Designing a nanobody against a vitellogenin surface

The site on this target, vitellogenin from Neoheterodontei, poses a problem of mixed chemistry. Its strands, loops and neighbouring helices place aromatic rings, prolines and aliphatic side chains among charged and polar groups. Covering a nonpolar surface releases water and is usually favourable, whereas burying a polar group is costly unless it finds a new partner. A binder has to negotiate both at once.

Target sequence: MAREFIAVNVWSKGLDQGVGNLFQSSLLNFPLDFTTLVKLSTALASANSSSASKVLELWSELPRYTEYLDRNSSQDIRPVQDDLIWQLTRDKTPYSAGDFRIPSGVYGQLITTGRKGELEVPIIQWEVPYNGWELLKGEIQELLYQVAKGAGMVSPVQIQRVTDVTLFVRAVCRSQPGAAEGLADIVSLLYMVIQR

Starting nanobody, 120 residues: QVQLQESGGGLVQAGGSLRLSCAASGSISRFYQMDWDRQAPGKQRELVATILRTGRTIYADSVKGRFTISRDNAKNTVYLQMNSLKPEDTAVYYCNAKRAINLKTVEDYWGQGTQVTVSS

Structure prediction before any mutation:
């Protein structure tokens, strides 16, 4: 009921205002605002099948791989256009687990208004070759790796991420059976690992 | 496999215009980047223009303001509108498209090229 009312409001007003803008921004800044993104995605996907379909489409189209620009990442980039467009000069492997890579030559947009805690740290939004579902799979696999590596100590942040992802995938599967089928298996494994 | 075919090249006087087309044999919506490159005789191939999956465009300094890259996903075609052409724009123009085939491997697809000749 309340979720459906919120979804109607978001889709009727568009993605450039209010909650819709927050949702679009969180998709574009994937994975920096991961909790916000997944919670909003869950609420919208749970509202009705029309809203779920729109969430699925946007996840396919909008996410980029966004990261804070630090000293290590600045070694492997060069400016291309107006100090706003940068290009990777070497392959980037943002995750410890799996084969996910951002290939050399990919362009990114520098955004100087990024924040990391209380510090102003520029961010870069990479125009990666992957859709949002492939990006989400990478995040889930990394989370599984970190949880398994943690020697039985699972941080509150990790627990929250597992919970948020589990609820999101369940909402998608309930509204659009089969849409996130590959993710459901990985999430089930992650949930089991958390429960010991 | 996706094949790329350029067309629209030819001879034009300085100051004139040409529009190049790059037709793909399959859907171009799967490519995260499509480029136009050019190669003049005796010179290295250089990037001219890029269009990204998001629609963002990037141009070489030598063509900025004169050339426009665009695409039409329904027609599986990428365009290069070339205005205010100069003799130094004379080159073979190549279309390139990039996509991931898995999380580790990216493929490049190249067209055969189309000649553009700008006479003074």

The structures and binding effects discussed here are a prediction model's estimates, presumably reasonable, and none has been measured. Residues are numbered sequentially along each chain, with no antibody numbering scheme. Every mutation is in the binder, whose binding loops are CDR1, CDR2 and CDR3. Each mutant is built on and compared with the current lead, the best design so far.

1. The CDR1 mutation p.Gln33Ile is a predicted loss for binding. Binder Gln33 lies against Tyr107 on a target strand, and with isoleucine the model cannot place the binder reliably. An aromatic neighbour might seem to invite a hydrophobic residue, but the amide or the slender shape of glutamine may matter more. The starting design remains the current lead.

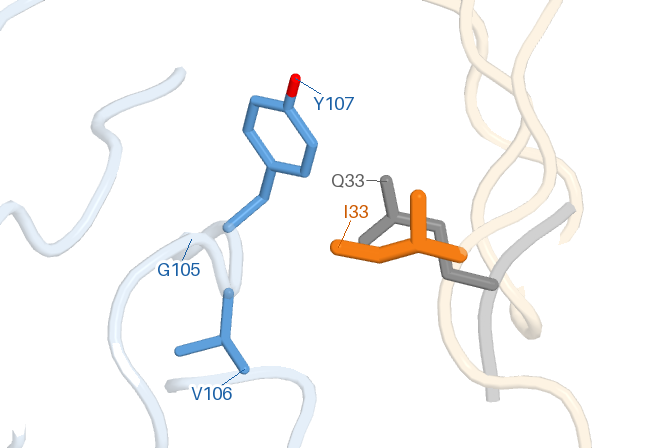
The p.Gln33Ile site with target Gly105, Val106 and Tyr107; in the close-ups, the old side chain is gray, the new one orange and the target's residues blue. Throughout, dashed lines are the polar contacts of just the one model drawn; a bond that most other predictions lack is treated as absent in the text.

2. With p.Thr105Tyr in CDR3, predicted binding is about level with the current lead. Threonine only grazes target Arg101, and the much larger tyrosine does no more. Extra surface probably earns nothing unless it meets the target. The mutation is not kept.

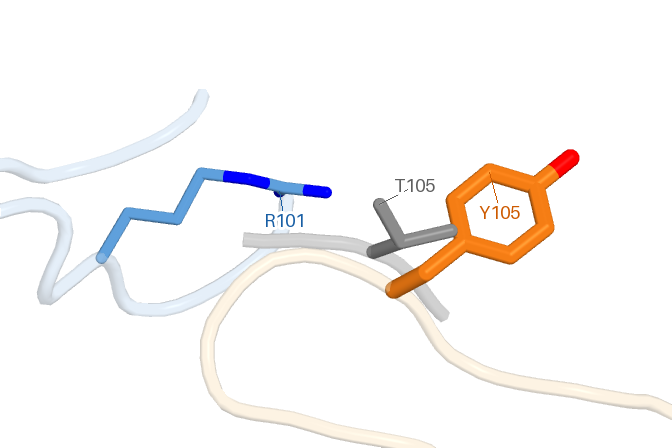
The p.Thr105Tyr site with target Arg101.

3. The p.Tyr32Asp variant, altered in CDR1, is predicted to lose a great deal of affinity. Binder Tyr32 rests on Val128 and Pro129 in a target loop, and the mutant has no dependable docking arrangement. Aspartate is short and charged, so it plausibly fails to cover the nonpolar surface that the ring covers. Tyrosine stays.

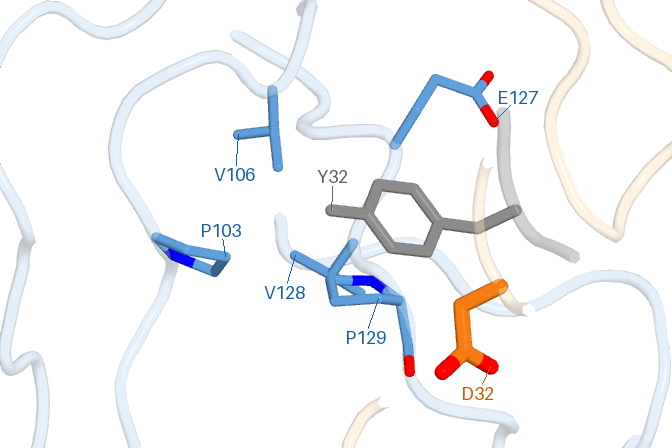
The p.Tyr32Asp site with nearby target residues, including Val128 and Pro129.

4. For p.Arg53Asn in CDR2, the affinity forecast shows no real departure from the current lead. Binder Arg53 hydrogen-bonds to the backbone of target Tyr130, while the shorter asparagine merely brushes target Glu127. That bond appears dispensable in this setting, but with nothing gained, arginine is retained.

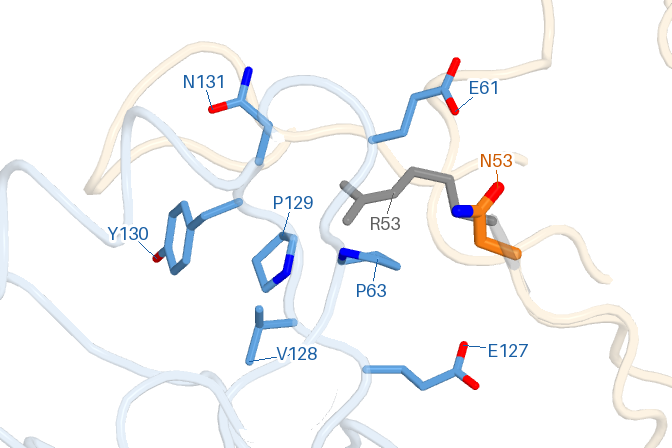
The p.Arg53Asn site with nearby target residues, including Glu127 and Tyr130.

5. The CDR1 mutation p.Tyr32Leu sends predicted affinity sharply down. Leucine is nonpolar and might be expected to replace tyrosine against target Val128 and Pro129, yet no trustworthy complex emerges. Taken with the aspartate result, this suggests that hydrophobicity is insufficient and that tyrosine's reach or flat ring is needed. The current lead stands.

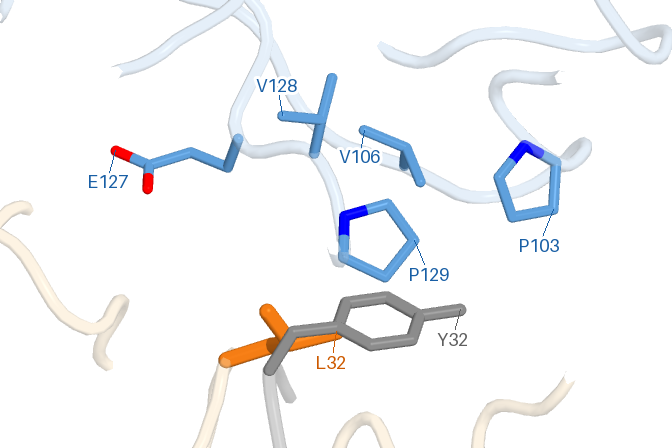
The p.Tyr32Leu site with nearby target residues, including Val128 and Pro129.

6. Computed binding for p.Arg56Lys in CDR2 is essentially unaltered. Both side chains lean on Ile85 in a target strand. Isoleucine offers no partner for a charge, so the contact probably uses the hydrocarbon stretch that arginine and lysine share. The exchange is not adopted.

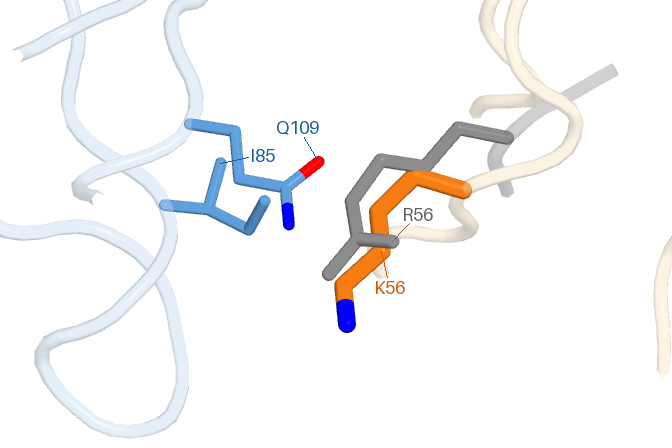
The p.Arg56Lys site with target Ile85 and Gln109.

7. Together, p.Thr54Ala in CDR2 and p.Asn102Phe in CDR3 are a large predicted loss for binding. Binder Thr54 sits against target Glu127 and hydrogen-bonds to it, while binder Asn102 only skims target Tyr130. The double mutant cannot be docked with confidence. Alanine may leave the carboxylate without its partner, or phenylalanine may be too bulky, and this mutant cannot separate the two explanations. Both mutations are discarded.

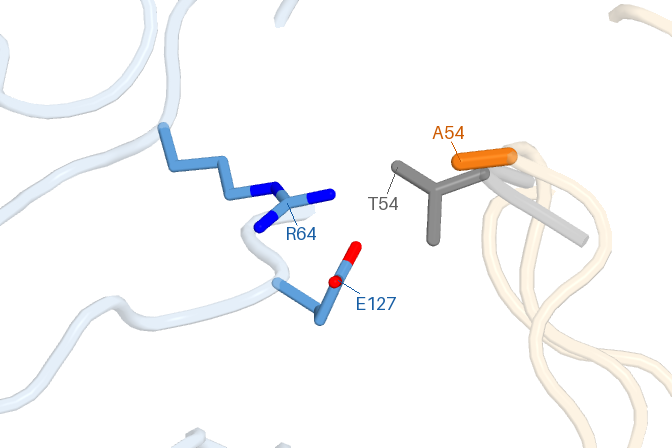
The p.Thr54Ala mutation laid onto the earlier design's pose, with target Arg64 and Glu127.

8. With p.Gln33Leu in CDR1, predicted binding falls far below the current lead. As with isoleucine, the model finds no reliable placement once glutamine's contact with target Tyr107 is removed. Both substitutes are branched hydrocarbons, which suggests that this spot prefers a polar tip or a slimmer chain. Glutamine stays.

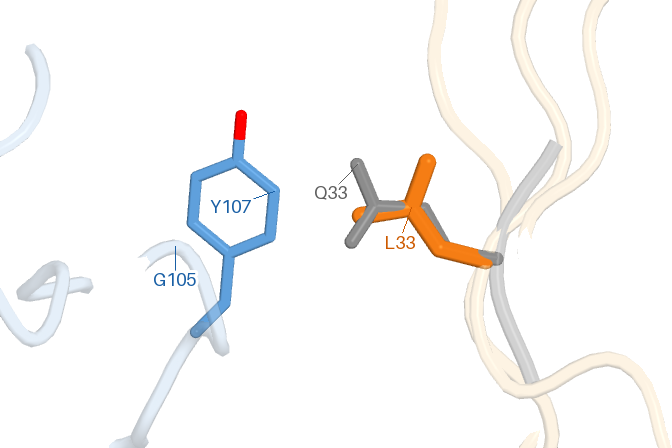
The p.Gln33Leu site with target Gly105 and Tyr107.

9. The variant carrying p.Arg56Pro in CDR2 and p.Leu103Phe in CDR3 is predicted to gain affinity. At binder position 56, contact moves from target Ile85 to Gln109. Binder Leu103 lies against target Phe100 and Tyr130, with its backbone hydrogen-bonded to Arg101 and Tyr130. Phenylalanine gives up the Arg101 bond, keeps the rest and also reaches target Asp99 and Glu134. A broader ring plausibly suits these aromatic neighbours, although the credit cannot be divided between the mutations. The double mutant becomes the current lead.

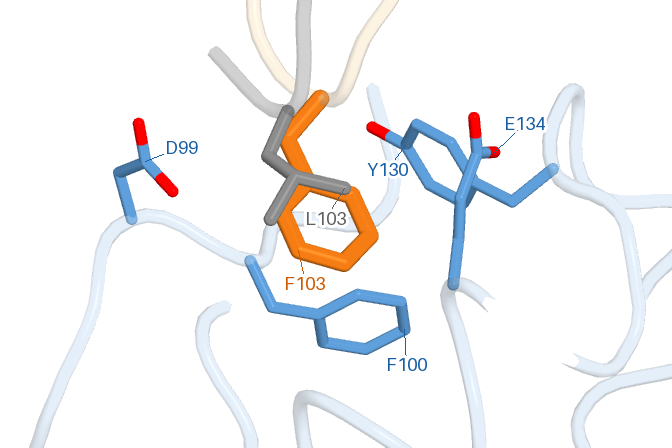
The p.Leu103Phe site with target Asp99, Phe100, Tyr130 and Glu134.

10. For p.Ile58Thr in CDR2, the affinity forecast is a steep decline from the current lead. Binder Ile58 nestles among target Val80, Ile85 and Tyr107, a hydrophobic patch on the strands. With threonine, the binder's position becomes uncertain. Threonine keeps the branching but is smaller and carries a hydroxyl, so it probably covers this patch poorly. Isoleucine is retained.

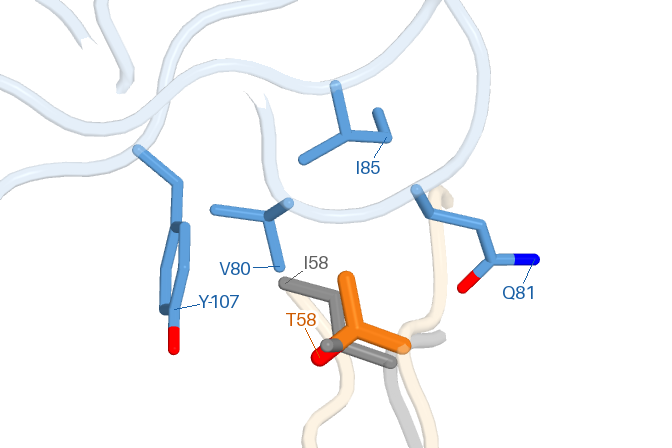
The p.Ile58Thr site with target Val80, Gln81, Ile85 and Tyr107.

11. The CDR3 mutation p.Val106Leu sends predicted affinity up. In the current lead, binder Val106 touches target Pro129, whereas the longer leucine spans both Pro103 and Pro129. Proline rings offer nonpolar surface, so wider coverage is a likely explanation. Elsewhere, binder Arg53 comes to rest on target Glu61, and binder Phe103 loses its backbone bond to target Tyr130. This mutant becomes the current lead.

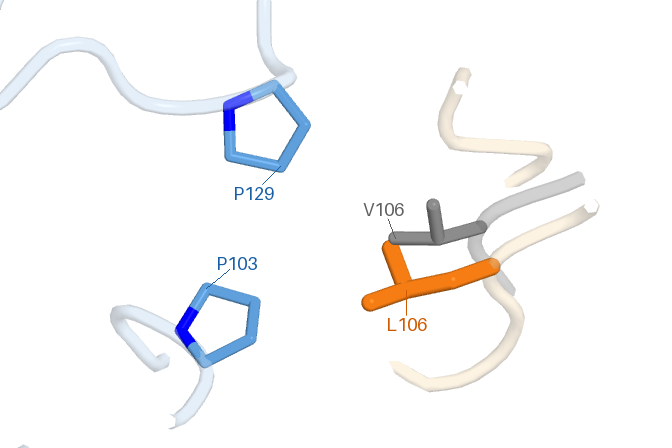
The p.Val106Leu site with target Pro103 and Pro129.

12. For p.Pro56Leu in CDR2, computed binding is tighter. Proline sits against target Gln109, while leucine makes only glancing contact with Gln109 and Glu127, so local packing does not explain the gain. Binder Arg53, however, leaves target Glu61 and recovers its bond to the backbone of target Tyr130. Removing proline's backbone constraint may let the loop settle differently. Leu56 is carried forward in the new current lead.

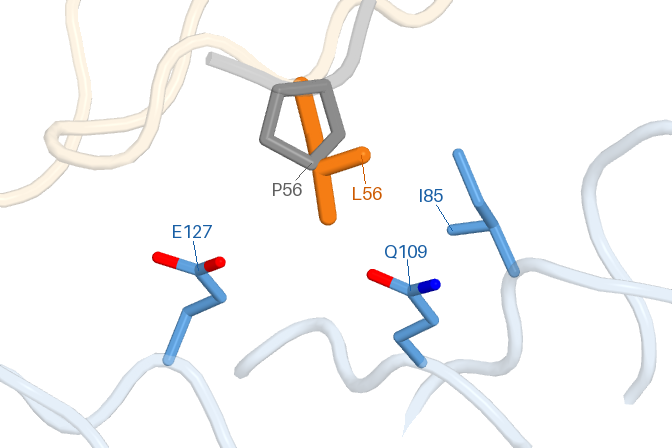
The p.Pro56Leu site with target Ile85, Gln109 and Glu127.

13. The CDR2 mutation p.Thr54Asn is predicted to be roughly binding-neutral. Binder Thr54 now touches target Pro63 and Arg64 as well as Glu127. Asparagine gives up the first two but still lies against Glu127 and hydrogen-bonds to it. Either a hydroxyl or an amide can donate to a carboxylate, which may be what matters here and would fit the earlier alanine-containing mutant. Threonine stays.

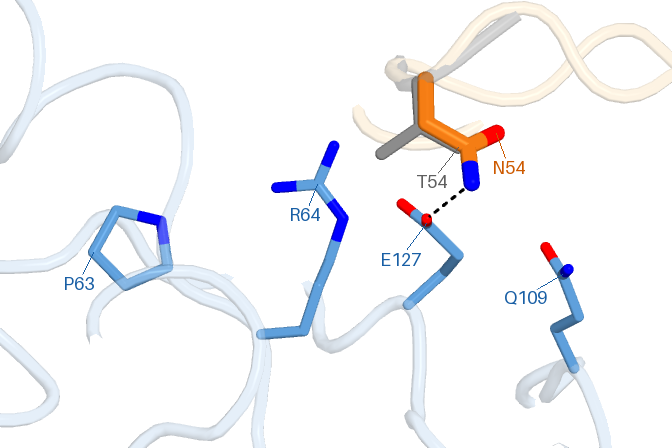
The p.Thr54Asn site with target Pro63, Arg64, Gln109 and Glu127.

14. With p.Thr57Leu in CDR2, predicted binding is about flat against the current lead. This position hydrogen-bonds to target Gln81 through its backbone, which leucine does equally well, so the side chain probably matters little. Neighbouring binder Leu56 settles against target Glu127 without evident benefit. The mutation is not kept.

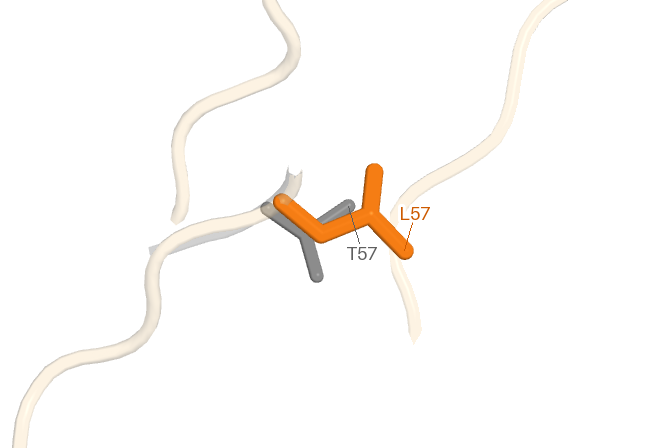
The p.Thr57Leu site, with no target residue close enough to be drawn.

15. The p.Ile58His variant, altered in CDR2, is predicted to lose much of its affinity. Binder Ile58 here covers target Ile85 and Tyr107, but histidine reaches only Val80. The backbone bonds from binder Thr57 and Tyr59 to target Gln81 also disappear. Like threonine, histidine brings polarity and a different shape to a hydrophobic patch, and the poor fit seems to dislodge its neighbours. The current lead stands.

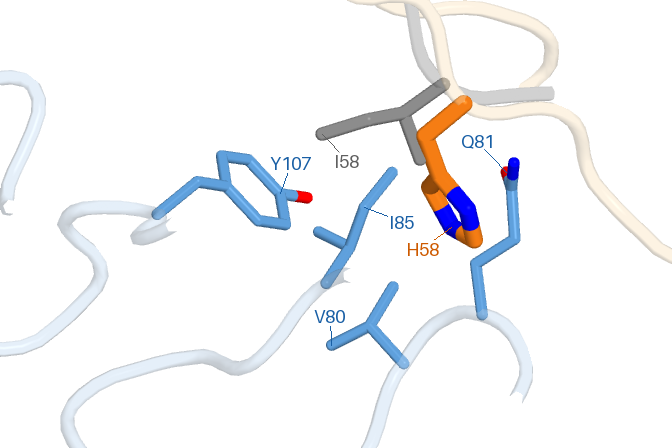
The p.Ile58His site with target Val80, Gln81, Ile85 and Tyr107.

16. For p.Phe103Asn in CDR3, the affinity forecast is a decline from the current lead. Binder Phe103 lies against target Asp99, Phe100, Tyr130 and Glu134, and its backbone now bonds to target Arg101. Asparagine retains none of that packing and makes only a backbone bond to Tyr130. A small polar side chain apparently cannot replace a broad nonpolar one here, so phenylalanine stays.

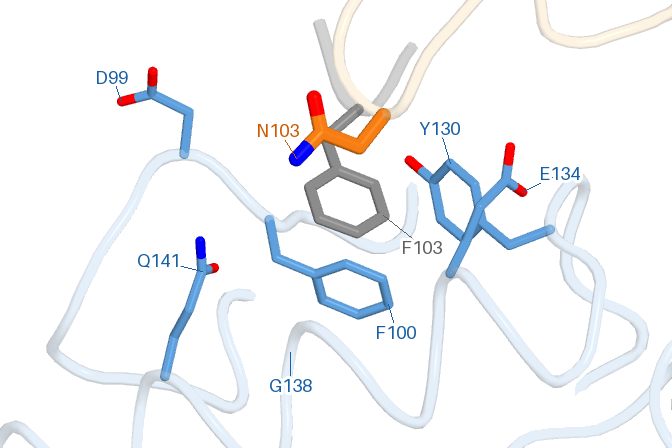
The p.Phe103Asn site with nearby target residues, including Asp99, Phe100, Tyr130 and Glu134.

17. For p.Arg53Leu in CDR2 combined with p.Phe103Leu in CDR3, computed binding is much weaker. Binder Arg53 touches target Pro63 and bonds to the Tyr130 backbone, while leucine just grazes target Glu127. Binder Leu103 still meets target Asp99, Phe100 and Tyr130, but misses Glu134 and shifts its backbone bond from Arg101 to Tyr130. Binder Lys104 also loses its backbone bond to target Arg101. Since asparagine is tolerated at position 53, the cost may come from losing polarity there, from losing the ring at 103, or both. Neither mutation is kept.

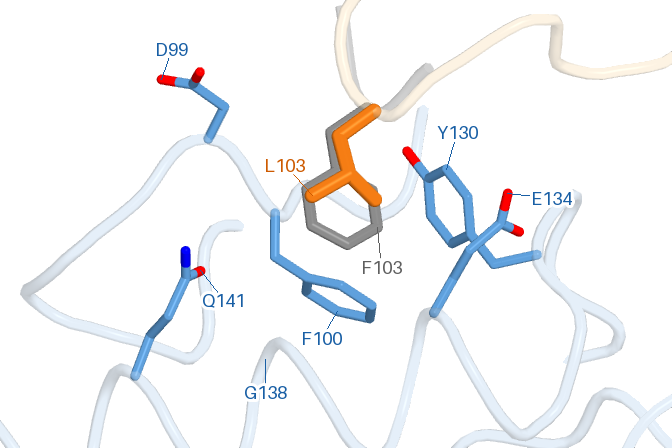
The p.Phe103Leu site with nearby target residues, including Asp99, Phe100, Tyr130 and Glu134.

The best design overall is mutant 12, which differs from the start by p.Arg56Leu, p.Leu103Phe and p.Val106Leu. Its predicted binding is far better than that of the starting nanobody, and its interface is modelled with confidence.

Final sequence: QVQLQESGGGLVQAGGSLRLSCAASGSISRFYQMDWDRQAPGKQRELVATILRTGLTIYADSVKGRFTISRDNAKNTVYLQMNSLKPEDTAVYYCNAKRAINFKTLEDYWGQGTQVTVSS

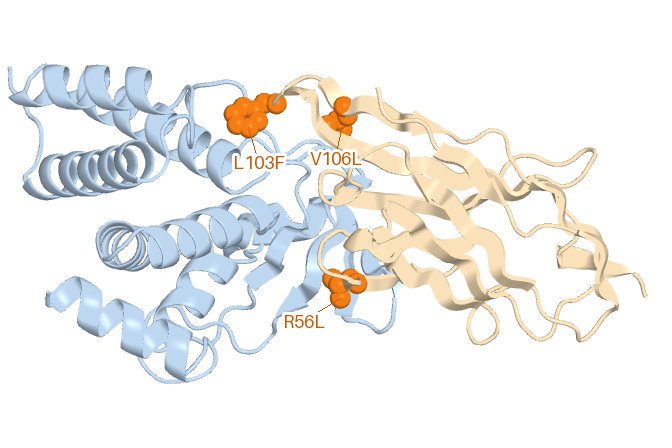
The whole final complex, with the target in pale blue, the binder in pale orange and the side chains that differ from the start as orange spheres.

For this target, the predictions favor nonpolar side chains of the right shape on its hydrophobic patches. These are binder Tyr32 on target Pro129, binder Ile58 on target Ile85 and Tyr107, a large residue such as phenylalanine at binder 103 beside target Phe100 and Tyr130, and leucine at binder 106 across target Pro103 and Pro129. Binder Leu52 and Ala100 add packing but remain untested.

Among polar contacts, the predictions favor glutamine at binder 33 and a hydrogen-bond donor, threonine or asparagine, at binder 54 facing target Glu127. Arginine and asparagine both serve at binder 53. Backbone bonds to target Gln81 and Arg101 accompany the best design and seem worth preserving. Leucine is preferred to proline at binder 56, while the substitutions tried at 57 and 105 make little difference.

The predictions argue against polar replacements at binder 58 and 103, against exchanging the ring at 32 for aspartate or leucine, and against branched hydrocarbons at 33. Added hydrophobicity is favored only where the side chain's shape suits the surface it meets.